# Fitting a nanobody to a DUF91 protein

The binder covers a patch of strands, edged by helices and loops, on a DUF91 domain-containing protein from a Candidatus Woesearchaeota archaeon. All structures and binding effects here are inferred by computation, not observed.

Target: MYVEELSSIIEDEYDFVLRNIPIYSKRNRLVGEIDLMGIKDDKIDVYEVKCSHRIVKAQKQLKKIKKYYKDKVRNTFFFCGESGALLSV

Starting nanobody: QVQLVESGGALVQPGGSLRLSCAASGFTIEHEILRWYRQAPGKEREWVAGMILDDSNISYEDSVKGRFTISRDDARNTVYLQMNSLKPEDTAVYYCNVLGPDSYWGQGTQVTVSS

Backbone model:
């Protein structure tokens, strides 16, 4: 629900937007999941959708994504569906 | 050695169909972001279609929606672009791209739509 709402708001800024993206290690193990990813050219903006709670958990997931995509990750955001707040992290 | 090789480009009449293939070697495409781009003479390369994993994460540029279909065969490590109802404006060199830790490009395959 909140992921779909966010996707419709941001999609015009990107070539395309992807949802619920599993992240695998080079050994093909699931190591994380992205709620929403906007892609334009080779740049990636990552959005985690959480209603509250620990930024620490969200930052751990973002660290895994940055490790995989490296300098292709441009912005990382935390979106609270209840308040509609978008926080750069 | 990492390599992407496109094939299937041809001369075809308007209204015709083609299927492009992009065979990957030196890495697996299974979990990567898979994309098709095209570049017409004198124009900038433009995004056409993209996917990751399965059907729930597929997107198309507006001008090709309903006519083009991106797909994959993980067993063959290959990405496809099915192009139907082709128009002269679809004439371009088509490039396969895989976006992962690095961005990999093929050499391109020429599609020409002409009567």
């Amino acid at each position: 629900m909140y992921v779909e709402e966010l996707s419709s708001i941001i999609e015009d800024e990107y070539d395309f937007v992807l949802r619920n993206i599993p992240i695998y290690s080079k050994r093909n193990r699931l190591v994380g999941e992205i709620d929403l990813m906007g892609i334009k050219d080779d740049k990636i903006d990552v959005y985690e959708v959480k209603c509250s709670h620990r930024i620490v958990k969200a930052q751990k997931q973002l660290k895994k994504i940055k490790k995989y995509y490296k300098d292709k990750v441009r912005n990382t955001f935390f979106f609270c569906g209840e308040s509609g707040a978008l926080l750069s992290v | 050695q990492v390599q992407l090789v496109e094939s299937g480009g041809a001369l075809v009449q308007p209204g015709g169909s083609l299927r492009l293939s992009c065979a990957a070697s030196g890495f697996t495409i299974e979990h990567e972001i898979l994309r098709w781009y095209r570049q017409a003479p004198g124009k900038e390369r433009e995004w056409v279609a993209g996917m990751i994993l399965d059907d729930s994460n597929i997107s198309y540029e507006d001008s090709v929606k309903g006519r083009f279909t991106i797909s994959r065969d993980d067993a063959r490590n290959t990405v496809y672009l099915q192009m139907n109802s082709l128009k002269p404006e679809d004439t371009a060199v088509y490039y396969c791209n895989v976006l992962g830790p690095d961005s990999y490009w093929g050499q391109g395959t020429q599609v020409t739509v002409s009567s």

Numbering runs sequentially along each chain, with no antibody scheme. Mutated residues always belong to the binder, and each mutant is made from, and compared with, the best design so far.

## L53→F

Problem: L53, in CDR2, rests on target P22. Which better describes the L53→F mutant: a stronger binder or a weaker one?

Solution: Neither; predicted binding is about equal, so L53 stays. The ring also reaches target Y24, without evident benefit.

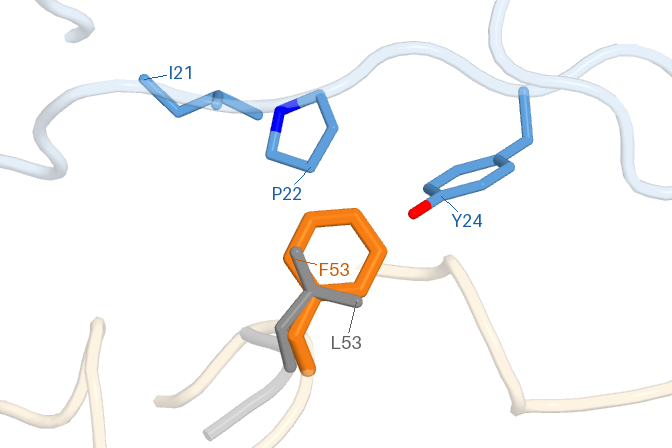
L53→F near target P22 and Y24, with the old side chain gray, the new one orange and target residues blue. Here and below, any dashes link polar atoms that lie close in one sampled model; the discussion ignores those that don't recur across predictions.

## N57→E

Problem: N57, in CDR2, lies against target L18 and hydrogen-bonds to the target's R19 backbone. Does N57→E improve affinity?

Solution: No, predicted affinity is poorer. Glutamate only grazes both residues, probably because it lacks the amide hydrogen needed for that bond.

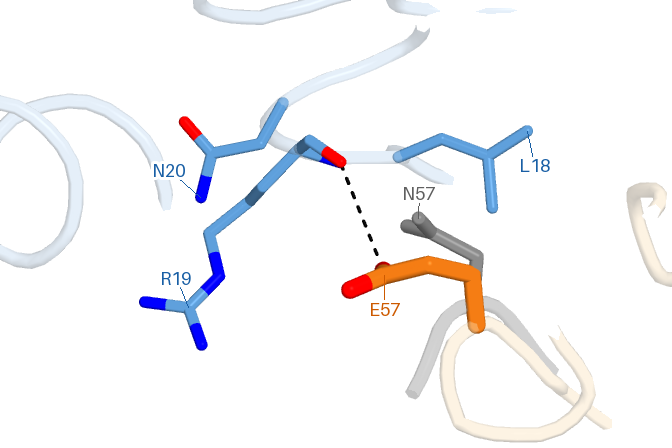
N57→E near target L18, R19 and N20.

## D102→T

Problem: D102, in CDR3, brushes target K72. In the model, does D102→T tighten or loosen the complex?

Solution: Neither, and D102 stays. Threonine's contact is just as faint, suggesting the charge contributes little.

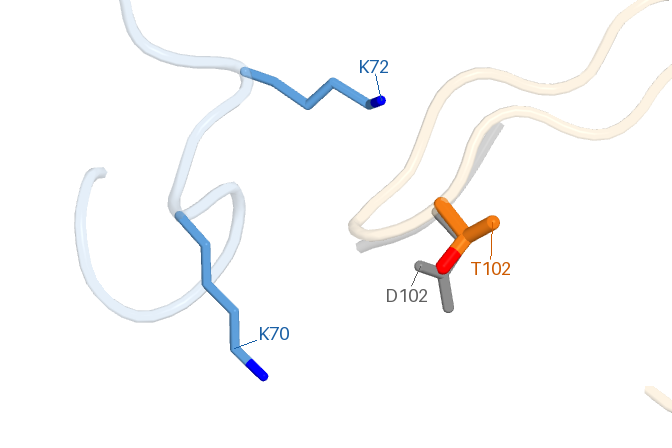
D102→T near target K70 and K72.

## E30→S

Problem: E30, in CDR1, grazes target N28. Does the E30→S mutant bind more tightly?

Solution: No, about as tightly in the model, so E30 stays. Serine remains peripheral, although binder H31 now leans on target N28.

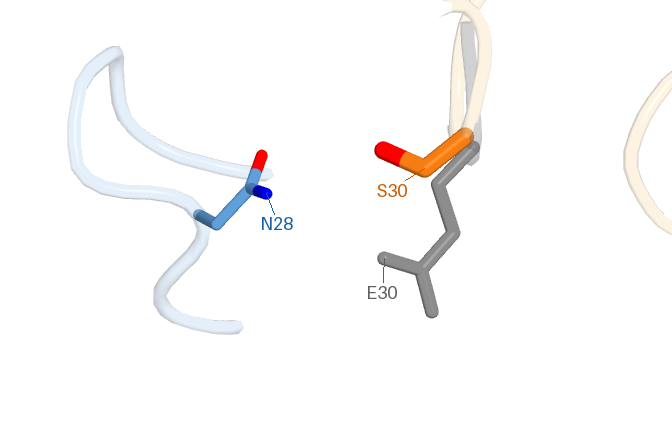
E30→S near target N28.

## N57→Q, S59→R and L99→F

Problem: N57 holds target L18 and R19, S59 touches target F16, and CDR3's L99 meets target D42, I44 and K72. With N57→Q, S59→R and L99→F, is binding stronger or weaker?

Solution: Stronger, by prediction, and all three carry forward. Q57 keeps the backbone bond and adds packing against target R19, R59 lies on target F16, and F99 extends to target I39. Fuller packing may explain the gain, but no single mutation can take the credit.

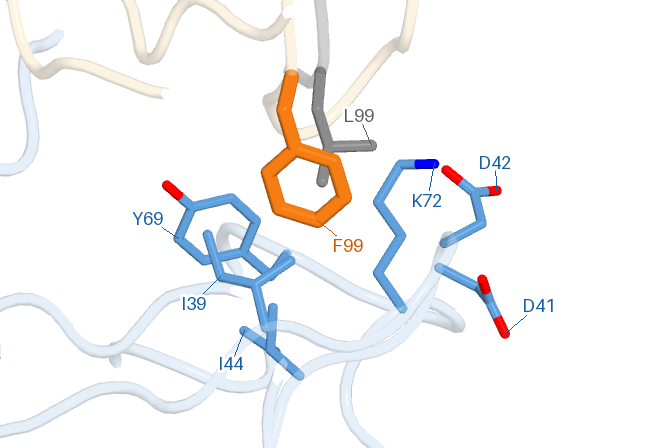
L99→F near target I39, D42, I44 and K72.

## G50→K

Problem: G50, in CDR2, hardly reaches target F16. Does G50→K give better affinity?

Solution: No, computed affinity is far poorer. Lysine presses on target F16, while binder I33 loses target F16 and I39. A long, charged side chain probably crowds this hydrophobic spot.

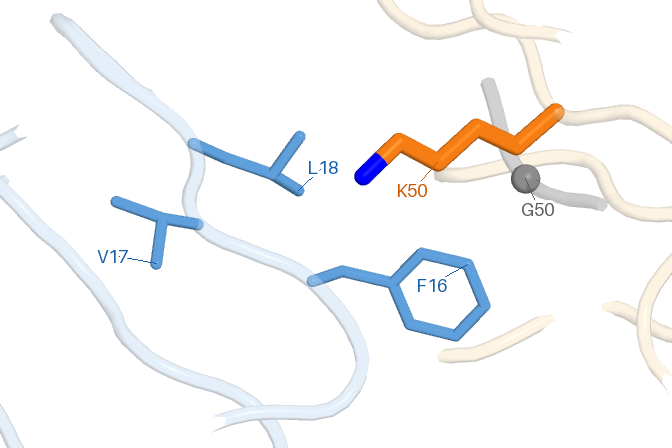
G50→K near target F16, V17 and L18.

## I52→Y

Problem: I52, in CDR2, now touches target I21. Does I52→Y tighten or loosen the modelled complex?

Solution: It tightens the complex and joins the best design so far. Tyrosine spans target L18 and I21, plausibly covering more hydrophobic surface, even as binder H31 loses its contacts.

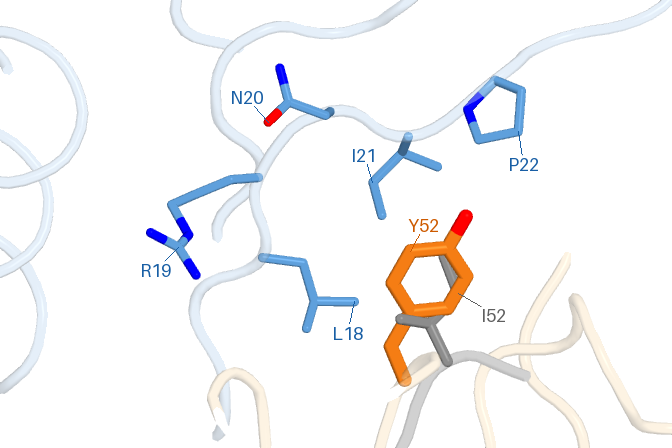
I52→Y near target L18, I21 and P22.

## R35→N, G50→W and R59→M

Problem: CDR1's R35 hydrogen-bonds to the target's D41 backbone, G50 grazes target F16, and R59 contacts target F16 and the E11 backbone. Do R35→N, G50→W and R59→M make binding tighter?

Solution: No, far less tight in the model. N35 and M59 only skim target F16, while W50 covers target F16 and L18. Binder I33 again loses target F16 and I39, suggesting crowding from position 50, though the other mutations may contribute.

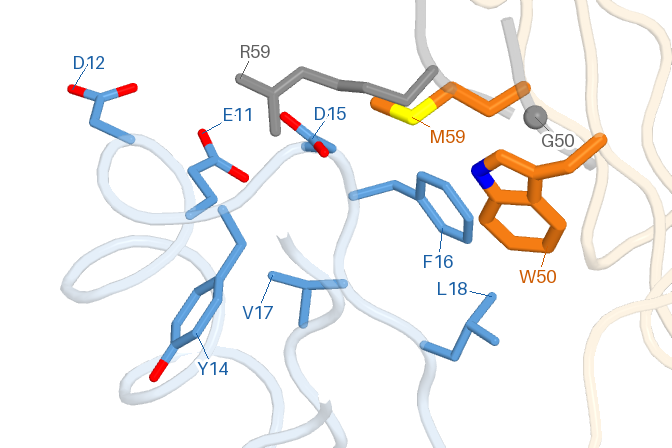
R59→M and G50→W near target E11, F16 and L18.

## I58→V

Problem: I58, in CDR2, has only a glancing contact with target F16. Is the I58→V mutant a stronger or weaker binder?

Solution: Neither, by prediction, so I58 stays. Valine is equally marginal, and the missing carbon seems unimportant.

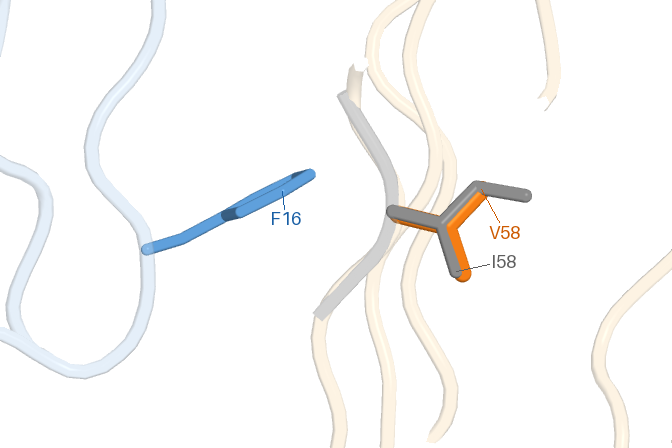
I58→V near target F16.

## F99→Q

Problem: F99 sits against target I39, D42, I44 and K72. Does F99→Q raise affinity?

Solution: No, modelled affinity falls. Glutamine merely brushes target Y69 and K72. A flexible, polar side chain apparently cannot replace the ring against the isoleucines.

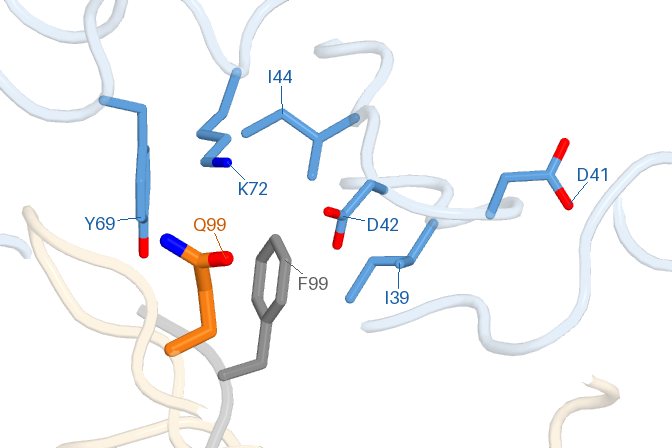
F99→Q near target I39, I44, Y69 and K72.

## R35→M

Problem: R35 hydrogen-bonds to the target's D41 backbone. In the model, does R35→M tighten or loosen the complex?

Solution: It tightens the complex, and M35 is kept. Methionine settles against target F16 and I39, while binder F99 gains target M37 and binder G100 gains a backbone hydrogen bond with target K72. Nonpolar packing here seems worth more than arginine's bond.

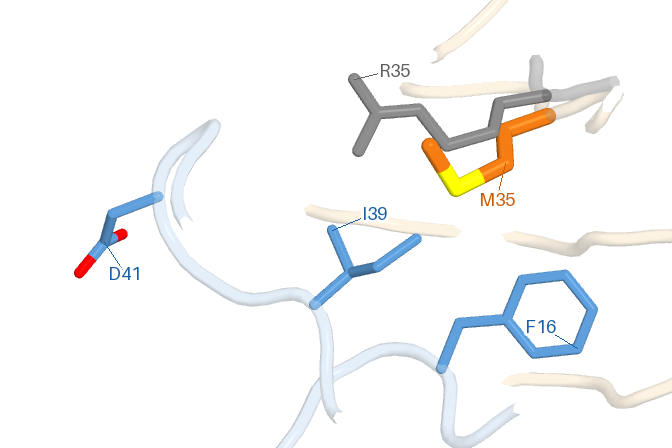
R35→M near target F16, I39 and D41.

## R59→N

Problem: R59 lies on target F16 and forms a salt bridge with target E11, close to the target's positive R19. Does the R59→N mutant bind more tightly?

Solution: No, predicted binding is about the same, so R59 stays. Asparagine retains only the contact with target F16. Losing a repulsion may offset losing the salt bridge.

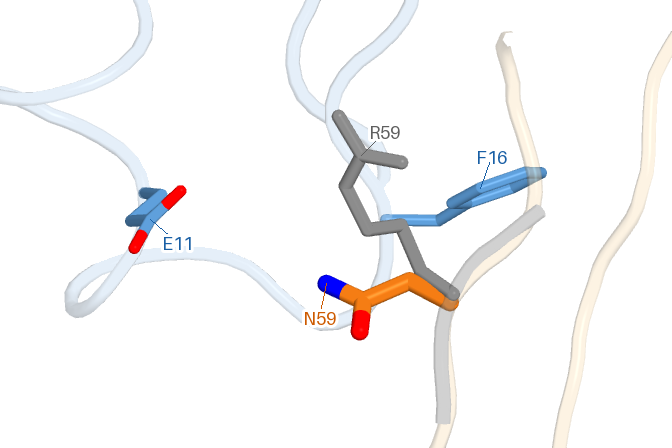
R59→N near target E11 and F16.

## I33→F, Y52→M and F99→I

Problem: CDR1's I33 touches target F16, L18 and I21, Y52 touches target I21, and F99 spans target M37, I39, D42, I44 and K72. Do I33→F, Y52→M and F99→I make a stronger or weaker binder?

Solution: A far weaker one, by prediction. F33 trades target F16 for M37, M52 meets target L18 and I21, and I99 reaches only target I44 and Y69. All three remain hydrophobic, so shape probably matters, though their effects cannot be separated.

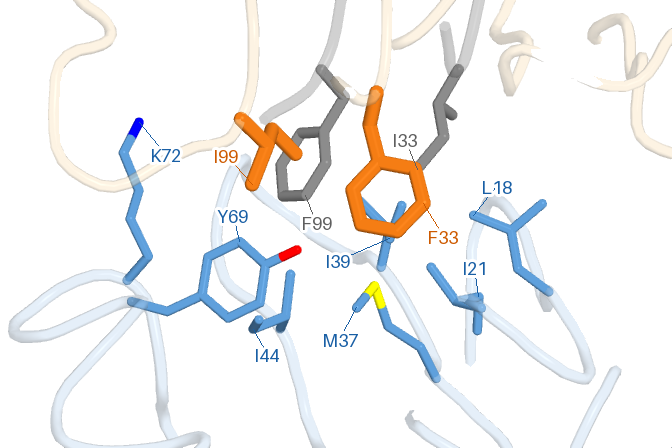
F99→I and I33→F near target L18, I21, M37 and I44.

## I33→Y

Problem: I33 nestles among target F16, L18 and I21. Does I33→Y alone give better affinity?

Solution: No, predicted affinity is far poorer. Like phenylalanine, tyrosine leaves target F16 for M37, which binder F99 loses. A ring seems too bulky here.

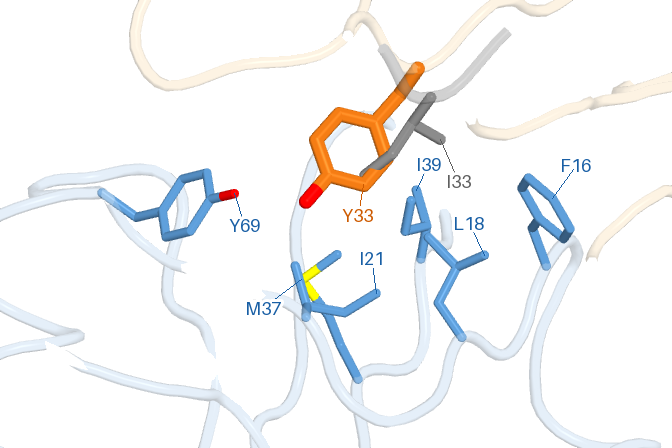
I33→Y near target F16, L18, I21 and M37.

## I33→L

Problem: I33→L puts an isomer in place of the isoleucine touching target F16, L18 and I21. Does the modelled complex tighten or loosen?

Solution: It loosens. Leucine keeps target F16 and L18 but misses I21, and binder F99 again loses target M37. Branching appears to matter as well as size.

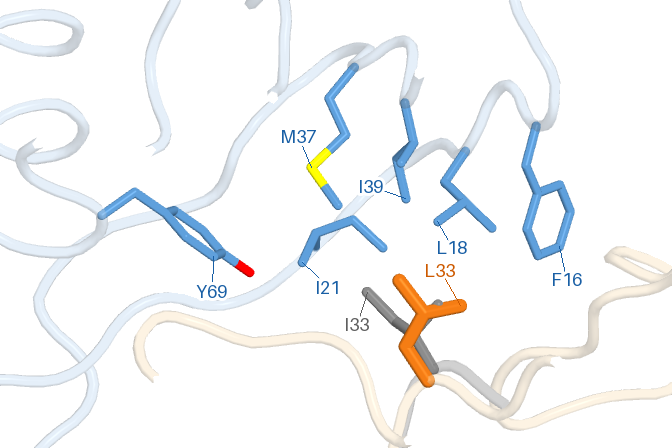
I33→L near target F16, L18 and I21.

## Q57→M, R59→Y and S103→P

Problem: Q57 holds target L18 and R19, R59 contacts target E11 and F16, and CDR3's S103 hydrogen-bonds to target D42 and K72. Do Q57→M, R59→Y and S103→P make binding tighter?

Solution: No, far less tight in the model. Y59 lies along target E11, F16 and V17, bonding to the V17 backbone. However, M57 keeps only target L18, and P103 simply rests on target K72. Their lost hydrogen bonds are a plausible cause, though neither is tested alone.

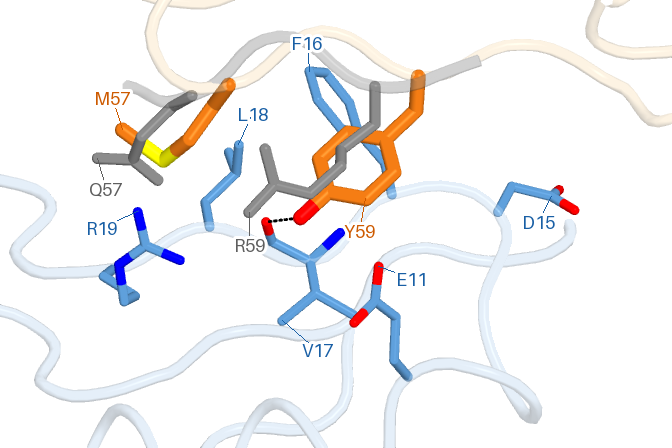
Q57→M and R59→Y near target E11, F16, V17, L18 and R19.

## L34→Y, M35→W and D102→Q

Problem: L34 grazes target F16, M35 sits against target F16 and I39, and D102 brushes target K72. Do L34→Y, M35→W and D102→Q make a stronger or weaker binder?

Solution: A far weaker one, by prediction. Y34 and Q102 make no lasting target contact. W35 adds target D15, but binder W47 loses target F16 and binder F99 loses target M37. Tryptophan may crowd its neighbours, or Y34 may disturb the nanobody's core.

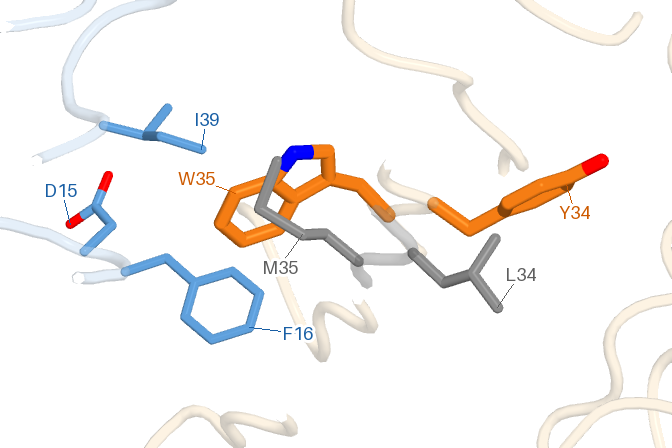
M35→W and L34→Y near target D15, F16 and I39.

## What this target wants

The best design overall carries R35→M, I52→Y, N57→Q, S59→R and L99→F, and is predicted to bind far better than the starting nanobody.

Final sequence: QVQLVESGGALVQPGGSLRLSCAASGFTIEHEILMWYRQAPGKEREWVAGMYLDDSQIRYEDSVKGRFTISRDDARNTVYLQMNSLKPEDTAVYYCNVFGPDSYWGQGTQVTVSS

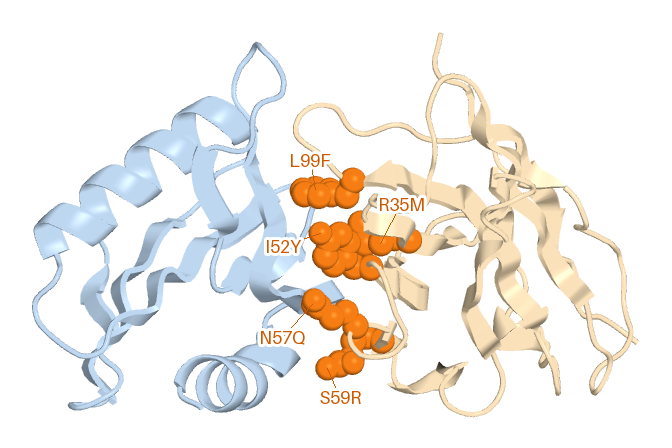
The final complex, with the target pale blue, the binder pale orange and side chains that differ from the start as orange spheres.

The predictions favor close nonpolar packing over target F16, L18, I21, M37, I39 and I44. On the binder, that means isoleucine at 33, methionine at 35, tyrosine at 52 and phenylalanine at 99, with framework W47 also covering target F16.

Around this patch, the favored design offers hydrogen bonds from an amide at 57 to the target's R19 backbone, and from S103 to target D42 and K72. Binder positions 30, 53, 58, 59 and 102 each tolerate the single substitution tried.

The predictions argue against large side chains in place of G50, rings or leucine at 33, glutamate at 57 and glutamine at 99. An added contact appears to help little when it displaces neighbours that already fit.